Side-chain changes in a minibinder against a carbohydrate kinase

The target is a carbohydrate kinase from Bacillota: MKLIAIGDNVTDCYMDEGVYFPGGNAVNVAVNCKRNGAERVNYIGVFGDDERADYIRECLTKEGVTFDRSRKVYAHTAQPRVYLKDGDRVFAAGPRDSCQHLFAMKIVPEDMEIIKEYDICHSSCYSNLEYELPTLKDICEVSFDFSDKRDEAYLERTCPYLTYAFFSGSDLEEDACIALMRKVHELGTKIVGVTRGHKGAVFYDGERVWHQGIKKVDAIDTMGAGDSFIAGFLTAYGDGKGMEEALDYAADRSAATCMIRGGFGYPHKME

The starting minibinder is: MKISYEEFIEKIKDKEFKEELLSLNVDGNAEVYINPRDEDLEGKWRIAGSFKNEDGKIKALLVIKV

A model of the two together, with the target as the first chain:
Amino acid sequence: MKLIAIGDNVTDCYMDEGVYFPGGNAVNVAVNCKRNGAERVNYIGVFGDDERADYIRECLTKEGVTFDRSRKVYAHTAQPRVYLKDGDRVFAAGPRDSCQHLFAMKIVPEDMEIIKEYDICHSSCYSNLEYELPTLKDICEVSFDFSDKRDEAYLERTCPYLTYAFFSGSDLEEDACIALMRKVHELGTKIVGVTRGHKGAVFYDGERVWHQGIKKVDAIDTMGAGDSFIAGFLTAYGDGKGMEEALDYAADRSAATCMIRGGFGYPHKME
Amino acid sequence: MKISYEEFIEKIKDKEFKEELLSLNVDGNAEVYINPRDEDLEGKWRIAGSFKNEDGKIKALLVIKV
Repeated sequence: MKLIAIGDNVTDCYMDEGVYFPGGNAVNVAVNCKRNGAERVNYIGVFGDDERADYIRECLTKEGVTFDRSRKVYAHTAQPRVYLKDGDRVFAAGPRDSCQHLFAMKIVPEDMEIIKEYDICHSSCYSNLEYELPTLKDICEVSFDFSDKRDEAYLERTCPYLTYAFFSGSDLEEDACIALMRKVHELGTKIVGVTRGHKGAVFYDGERVWHQGIKKVDAIDTMGAGDSFIAGFLTAYGDGKGMEEALDYAADRSAATCMIRGGFGYPHKME
Repeated sequence: MKISYEEFIEKIKDKEFKEELLSLNVDGNAEVYINPRDEDLEGKWRIAGSFKNEDGKIKALLVIKV
């Protein structure tokens, strides 16, 4: 399968360790799809004009992810902060004047010419791309990560344009997950998934509810585990695997990400 | 590169793009982010991103050359 990710890029700052890692939902999904053996992977986002943006591009190049349509702006790269608290990683916002905060990206005709070469376009609620979803639907299958955003108005304006929808729902009981997935499917999304942390994942394809358990590992770093699950699912299902096989593969890939530092590695000393 | 909206409108040679921008609610103090850098502003351009404040006025534009 061929994947294009459109959205955020960041540097996740591990404040207790004095290092940062490249990241962002879109970048993590792109890199993991490439590592999963996707035929082609491209990225469209907004890069800052700083050394951190240079490093993200270096890492993408090393991973074989192309980014020909990505923009470059005179602003800093987003720098979310990661701390250890009682052995768990806790996120805090970085400065809110980054290139990810300054712009809602608009899809232009030249982007569409590239995007239509791909099977799946992936984005998220982190990327300010909601107004472009109608345009993207006409070009390719659209995958969207909602994280924990579940409000009815937001679902109504986004779900009609999606093929795949993913939610983080470790706080939800199973009946609430199923109710959410049925609602999202009713709004027009074909396949809906809810990841539930240690409770695994549940998916709905409009006919059947599918369950996937976790694959236990001695996790080093859970950064990007959800993004790796999405990438694993999209790669396997996009290659024509059935739901059961695609979910099993997604769980394997998520577990593998838990055994590396950062979303996909590449520590860099903070300056 | 980054320049003021006033300077960009004065210098931009793409007449269709200029008309597009003038039809928008752009703040007079807005900044224009140009990608790639282009000091003579020739050729054709697109809006590739924007930022609006709470009153709906555009405060920043990202433009790309095609």

All structures and outcomes here are computed predictions, and none has been confirmed by experiment.

Step 1 puts glutamate in place of Arg46 on binder strand 3, and the variant is predicted to bind worse than the start. The charge is reversed, but neither design has a reliable placement on the target, so contacts cannot explain the difference.

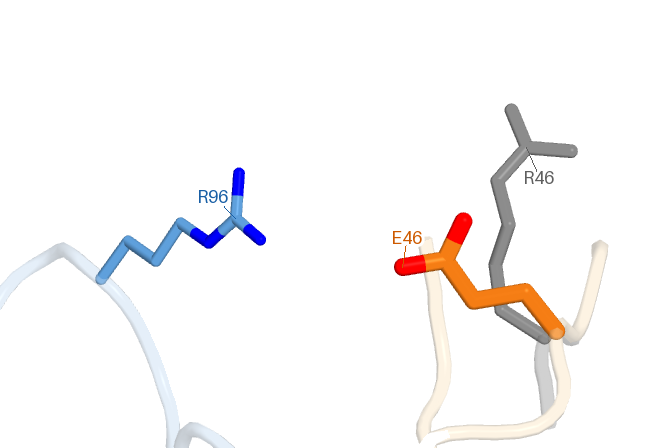
Glutamate in place of Arg46 near target Arg96, with the old binder overlaid on the new pose, the old side chain gray, the new one orange and the target blue. The close-ups each come from a single predicted structure, whose polar contacts are dashed; some don't hold up in repeat predictions, and the text doesn't count them.

Step 2, tyrosine in place of Leu61 on strand 4, is disfavored by the calculation. The binder's position remains uncertain with the larger, aromatic side chain, leaving the cause open. The start is retained.

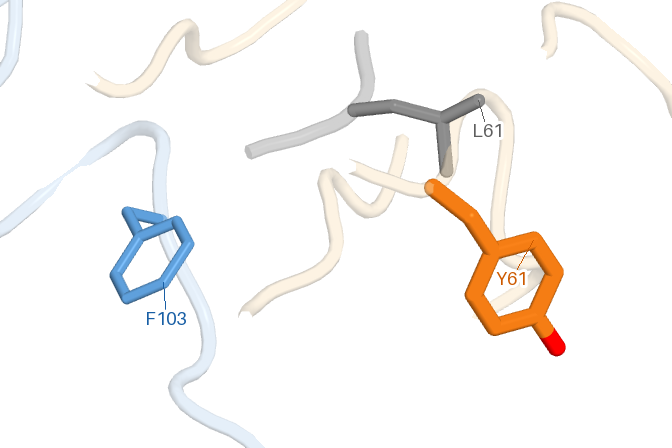
Tyrosine in place of Leu61, with target Phe103.

Step 3 tries serine in place of Ala60 on strand 4 and is predicted to bind better. The binder now adopts a well-defined pose, with Ser60 against target Phe103. Serine adds only a hydroxyl, and this contact does not reveal why that helps. The variant becomes the best design so far.

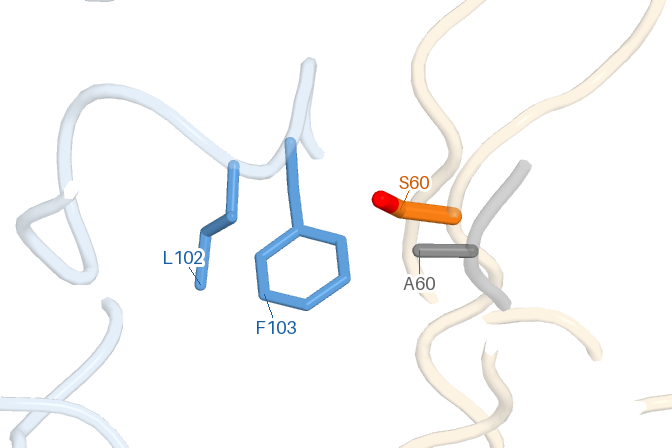
Serine in place of Ala60, beside target Leu102 and Phe103.

Step 4 combines tyrosine in place of Ile34 on strand 2 with lysine in place of Arg46, and a weaker binder is expected. Ile34 only grazes target Lys72, whereas Arg46 lies along target Val108, Pro109 and Glu110, forming a salt bridge with the glutamate. After the mutations, the pose is uncertain. Lysine keeps the charge but lacks arginine's broad guanidinium group, which may matter, although the tyrosine could equally be responsible.

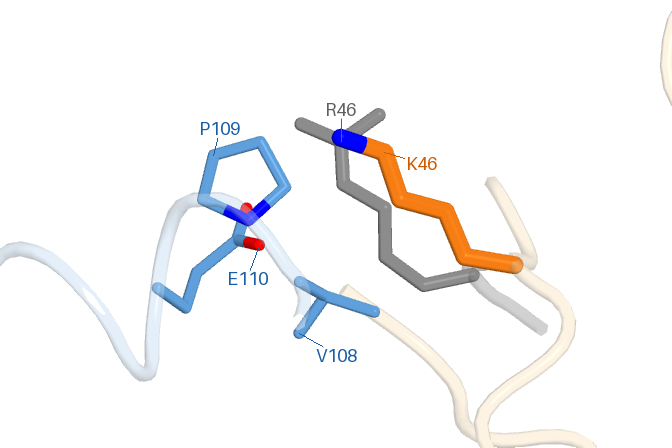
Lysine in place of Arg46, with target Val108, Pro109 and Glu110.

Step 5, isoleucine in place of Met1 on strand 1, leaves predicted binding about the same and is not kept. Either hydrophobic side chain just brushes target Tyr74. Binder Ser60 loses its contact with target Phe103, suggesting that this contact alone counts for little.

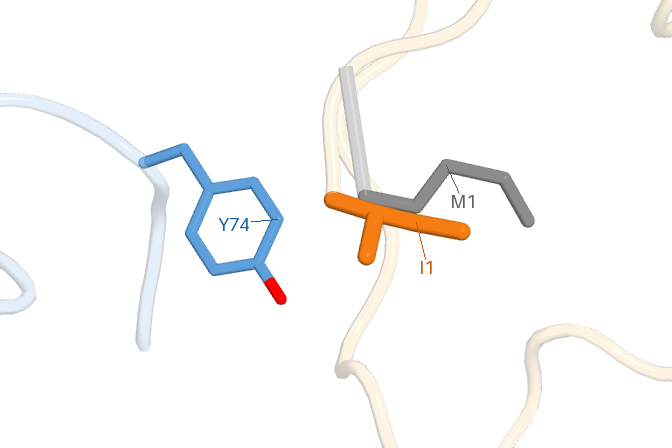
Isoleucine in place of Met1, near target Tyr74.

Step 6 puts lysine in place of Gly49 on strand 3 and is strongly disfavored by the calculation. The glycine lightly touches the target loop from Phe103 to Lys106, and with lysine the binder has no dependable pose. A long, charged side chain probably cannot fit where the chains approach so closely.

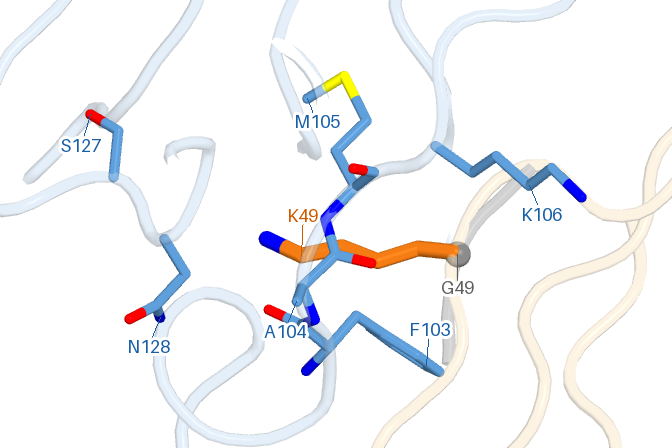
Lysine in place of Gly49, overlaid on the earlier pose beside target Phe103, Ala104, Met105 and Lys106.

Step 7, methionine in place of Leu62 on strand 4, is predicted to bind far worse. Leucine nestles among target Arg71, Val73 and Phe103, while the methionine variant cannot be placed reliably. Both residues are hydrophobic, so this patch seems to need leucine's compact, branched shape.

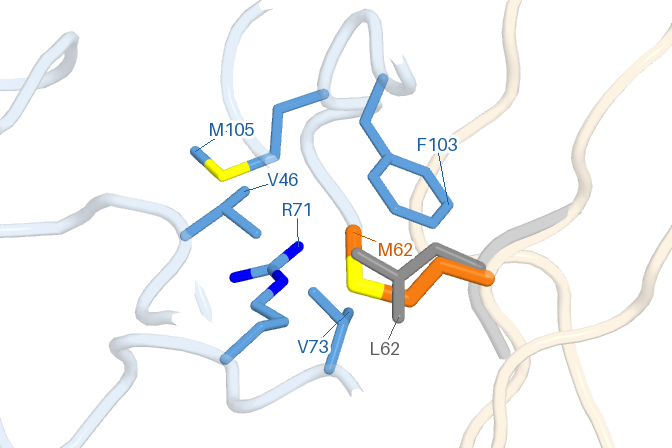
Methionine in place of Leu62, among target Val46, Arg71, Val73, Phe103 and Met105.

Step 8 introduces aspartate in place of Arg37 in a binder loop, and the calculation favors it. Arginine has no lasting partner on the target. Aspartate just reaches target Lys72, and binder Pro36 gains contact with target Val73. Exchanging positive charge for negative plausibly suits the nearby lysine. This mutation is carried forward with Ser60.

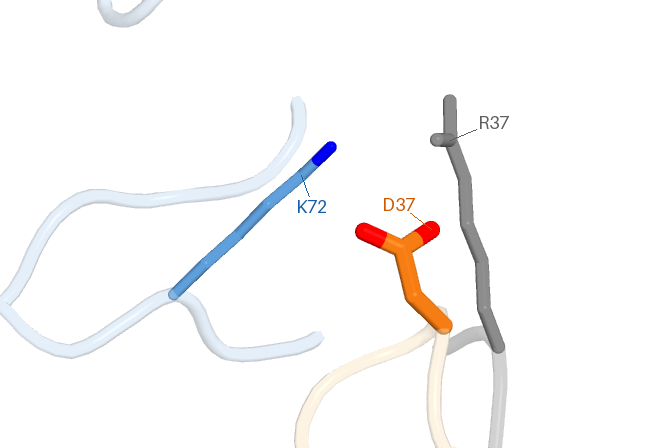
Aspartate in place of Arg37, near target Lys72.

Step 9, leucine in place of Pro36 in the same loop, is expected to give a much stronger binder. Proline rests against target Asp49, Lys72 and Val73. Leucine keeps the latter two contacts and adds a main-chain hydrogen bond with Lys72. Binder Asn35 also gains a hydrogen bond to that lysine's backbone, and binder Ile64 meets target Arg71. Proline lacks an amide hydrogen and restricts the backbone, so replacing it probably lets the loop pair with the target. This is now the best design so far.

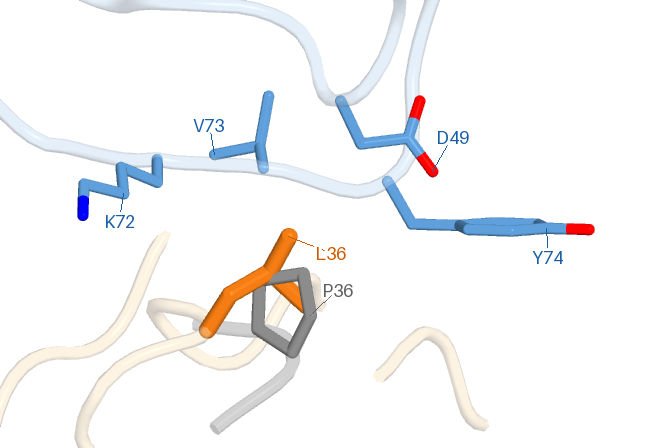
Leucine in place of Pro36, with target Asp49, Lys72, Val73 and Tyr74.

Step 10 pairs glutamate in place of Leu36 with isoleucine in place of Leu61, and predicted binding is far worse. Position 36 loses its hydrogen bond and packing, while binder Ile47 and Ile64 part from target Lys106 and Arg71, respectively. Position 61 still skims target Phe103. A carboxylate may be unwelcome near target Val73 and Asp49, but the two mutations are not tested separately.

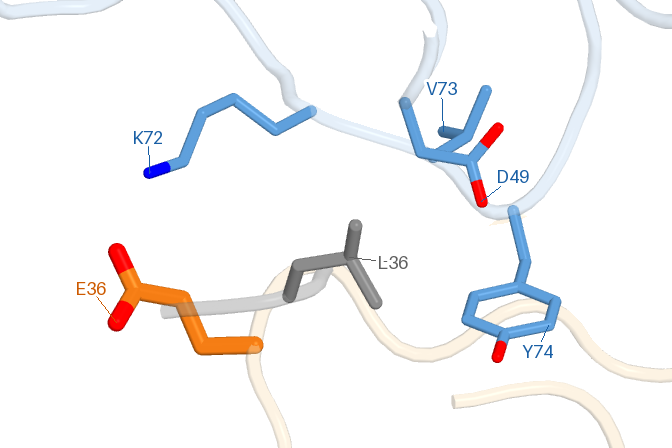
Glutamate in place of Leu36, with target Asp49, Lys72, Val73 and Tyr74.

Step 11 tries tryptophan in place of Leu61, which the calculation strongly disfavors. Both residues make only glancing contact with target Phe103, and binder Val66 even gains contact with target Glu110, so the contacts do not explain the loss. The bulky ring might disturb the binder's own packing.

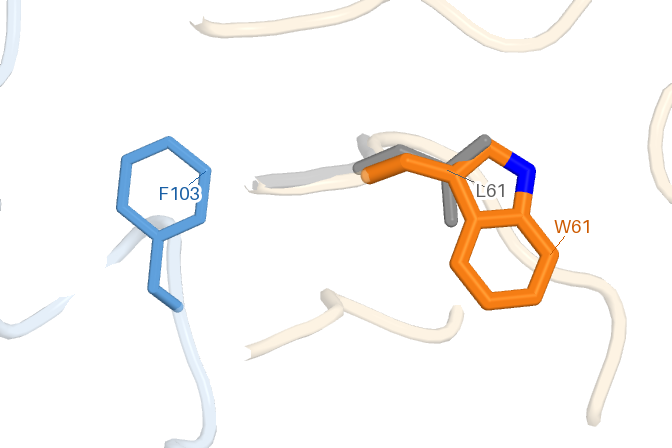
Tryptophan in place of Leu61, near target Phe103.

Step 12 brings glutamate in place of Asp37 and leucine in place of Ile47 on strand 3, with predicted binding essentially unchanged. In the best design so far, Asp37 forms a salt bridge with target Lys72, whereas the longer glutamate finds no stable partner. Position 47 leans on target Lys106 either way. The bridge appears dispensable, unless leucine compensates for it. Neither mutation is kept.

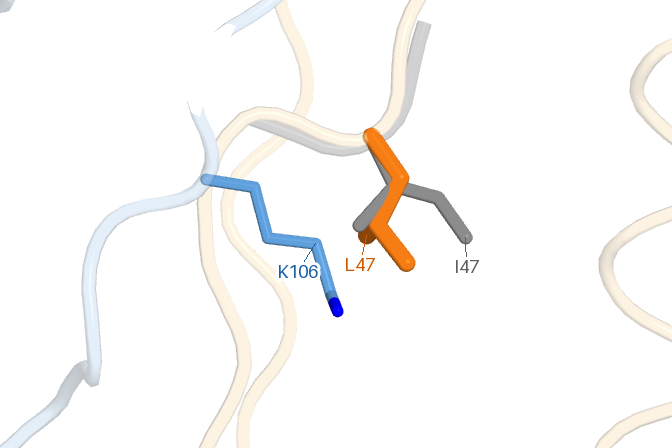
Leucine in place of Ile47, beside target Lys106.

Step 13, proline in place of Asp37 with arginine in place of Ala48 on strand 3, is expected to yield a much weaker binder. Beforehand, Asp37 pairs with target Lys72 and Ala48 shares a backbone hydrogen bond with target Lys106. Afterward the pose is unresolved. Proline could distort the loop, or arginine could crowd the strand and repel target Lys106.

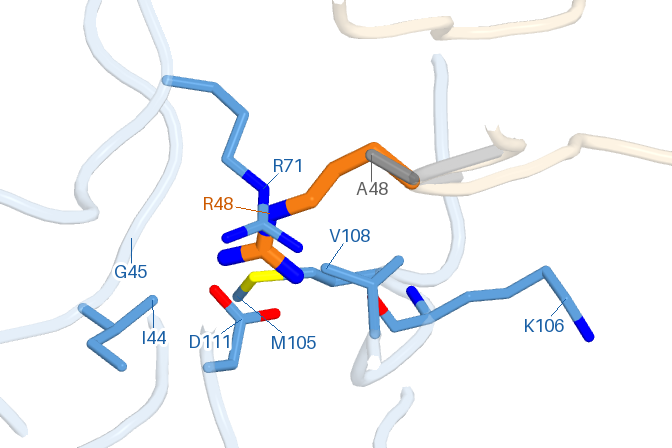
Arginine in place of Ala48, overlaid on the earlier pose near target Met105, Lys106, Val108 and Asp111.

Step 14 places valine in place of Ser50 on strand 3, and the calculation is about neutral. The hydrogen bond to target Ala104 survives, since it uses only backbone atoms. Valine gains contact with target Lys106 as binder Ile47 loses it, perhaps an even trade. Serine stays.

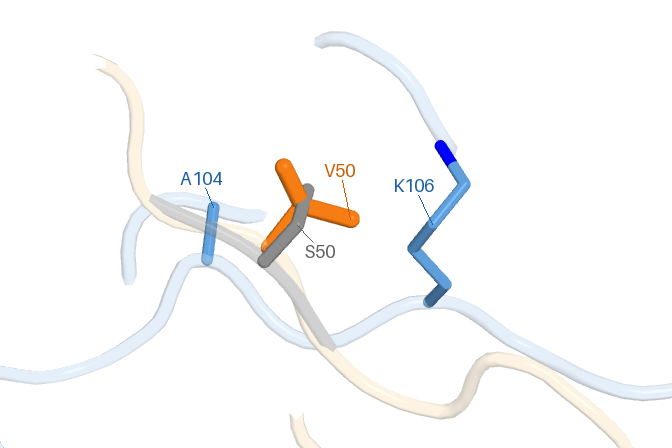
Valine in place of Ser50, with target Ala104 and Lys106.

Step 15 combines tryptophan in place of Asp37 with isoleucine in place of Phe51 on strand 3, and is predicted to bind better. The salt bridge gives way to a broad ring lying against target Arg57, Ser70, Arg71 and Lys72, and aromatic faces generally suit long, cationic side chains. Position 51 remains against target Leu102. Binder Val66 regains target Glu110, while binder Ile47 leaves target Lys106. The gain cannot be assigned to either mutation alone, and both enter the best design so far.

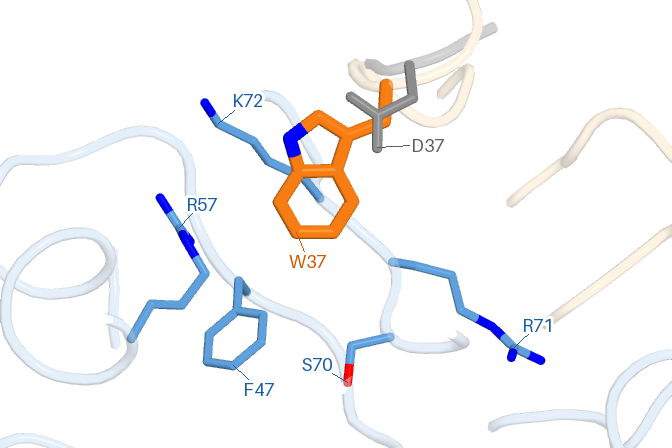
Tryptophan in place of Asp37, among target Phe47, Arg57, Ser70, Arg71 and Lys72.

Step 16, methionine in place of Ser50 with asparagine in place of the C-terminal Val66, is predicted to bind about equally well. Methionine preserves the backbone bond to target Ala104 and adds packing against target Lys106, while the polar asparagine meets target Glu110 more loosely than valine does. The effects may be small or may cancel, and neither mutation is adopted.

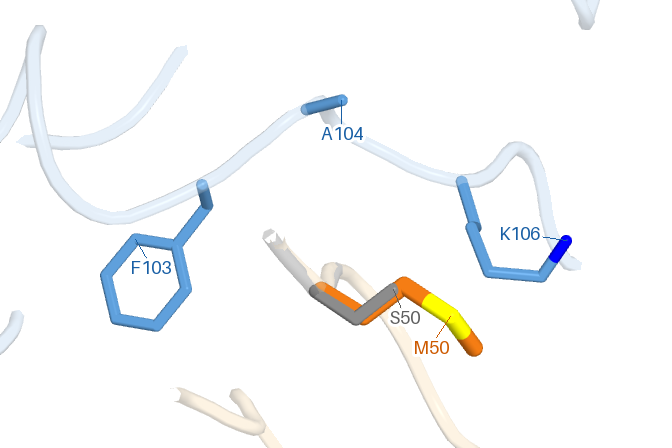
Methionine in place of Ser50, with target Phe103, Ala104 and Lys106.

Step 17 puts serine in place of Tyr33 on strand 2, and a far weaker binder is expected. Tyrosine spans target Val73, Tyr74, Leu102 and Phe103, but serine reaches only Phe103. The ring probably matters because it covers hydrophobic surface on two target segments at once.

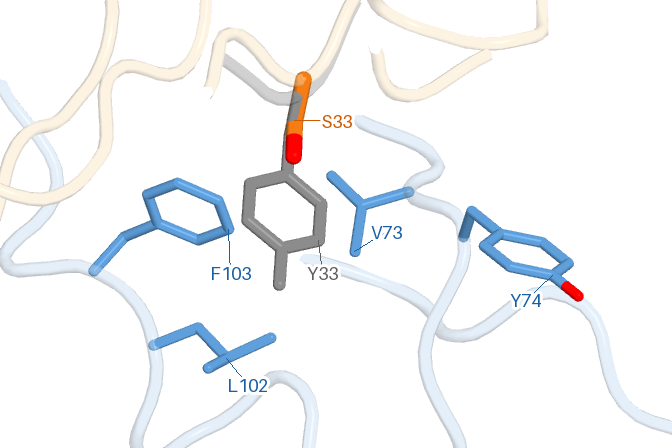
Serine in place of Tyr33, with target Val73, Tyr74, Leu102 and Phe103.

Step 18, methionine in place of Ile34, is disfavored by the calculation. Both residues hardly reach target Lys72, yet binder Trp37 and Val66 lose contact with target Ser70 and Glu110, respectively. The branched isoleucine may act indirectly, by supporting the neighboring binder loop.

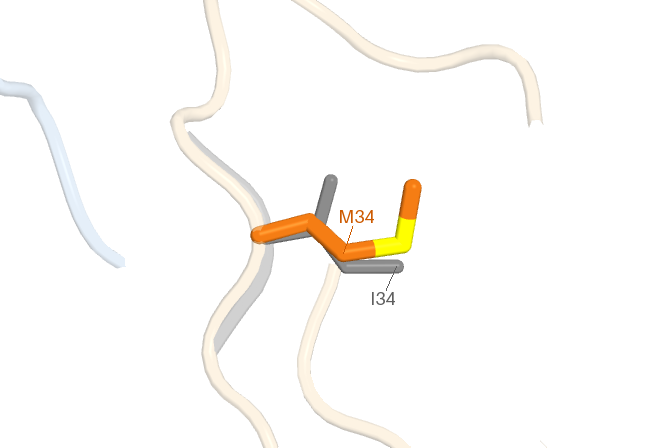
Methionine in place of Ile34, with no target residue close enough to draw.

The best design overall comes from step 15. It differs from the start by Leu36, Trp37, Ile51 and Ser60, and is predicted to bind far better.

Its sequence is: MKISYEEFIEKIKDKEFKEELLSLNVDGNAEVYINLWDEDLEGKWRIAGSIKNEDGKIKSLLVIKV

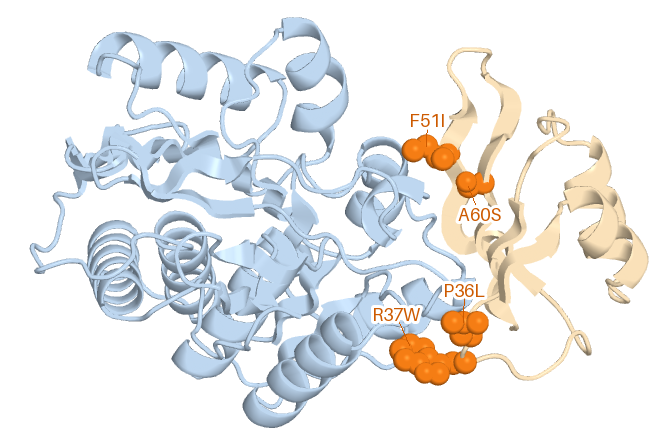
The final complex, with the target pale blue, the binder pale orange and side chains that differ from the start as orange spheres.

Against this target, the predictions favor a hydrophobic center, with an aromatic ring at binder position 33 and leucine at 62 covering target Val73 and Phe103, a nonpolar residue at 51 against target Leu102, and serine at 60. Backbone hydrogen bonds flank this center, joining binder positions 48 and 50 to target Lys106 and Ala104, and binder Asn35 and Leu36 to the main chain of target Lys72. At the edges, the favored design offers Arg46 to target Glu110 and, in combination with Ile51, sets Trp37 against a basic patch.

Binder positions 1 and 50 appear tolerant. The predictions argue against proline at 36, a long side chain in place of Gly49, shrinking Tyr33, and replacing Ile34, Leu61 or Leu62 even with the other hydrophobic residues tried. Glutamate at 36 and arginine at 48 are also suspect, although each is seen only alongside another mutation.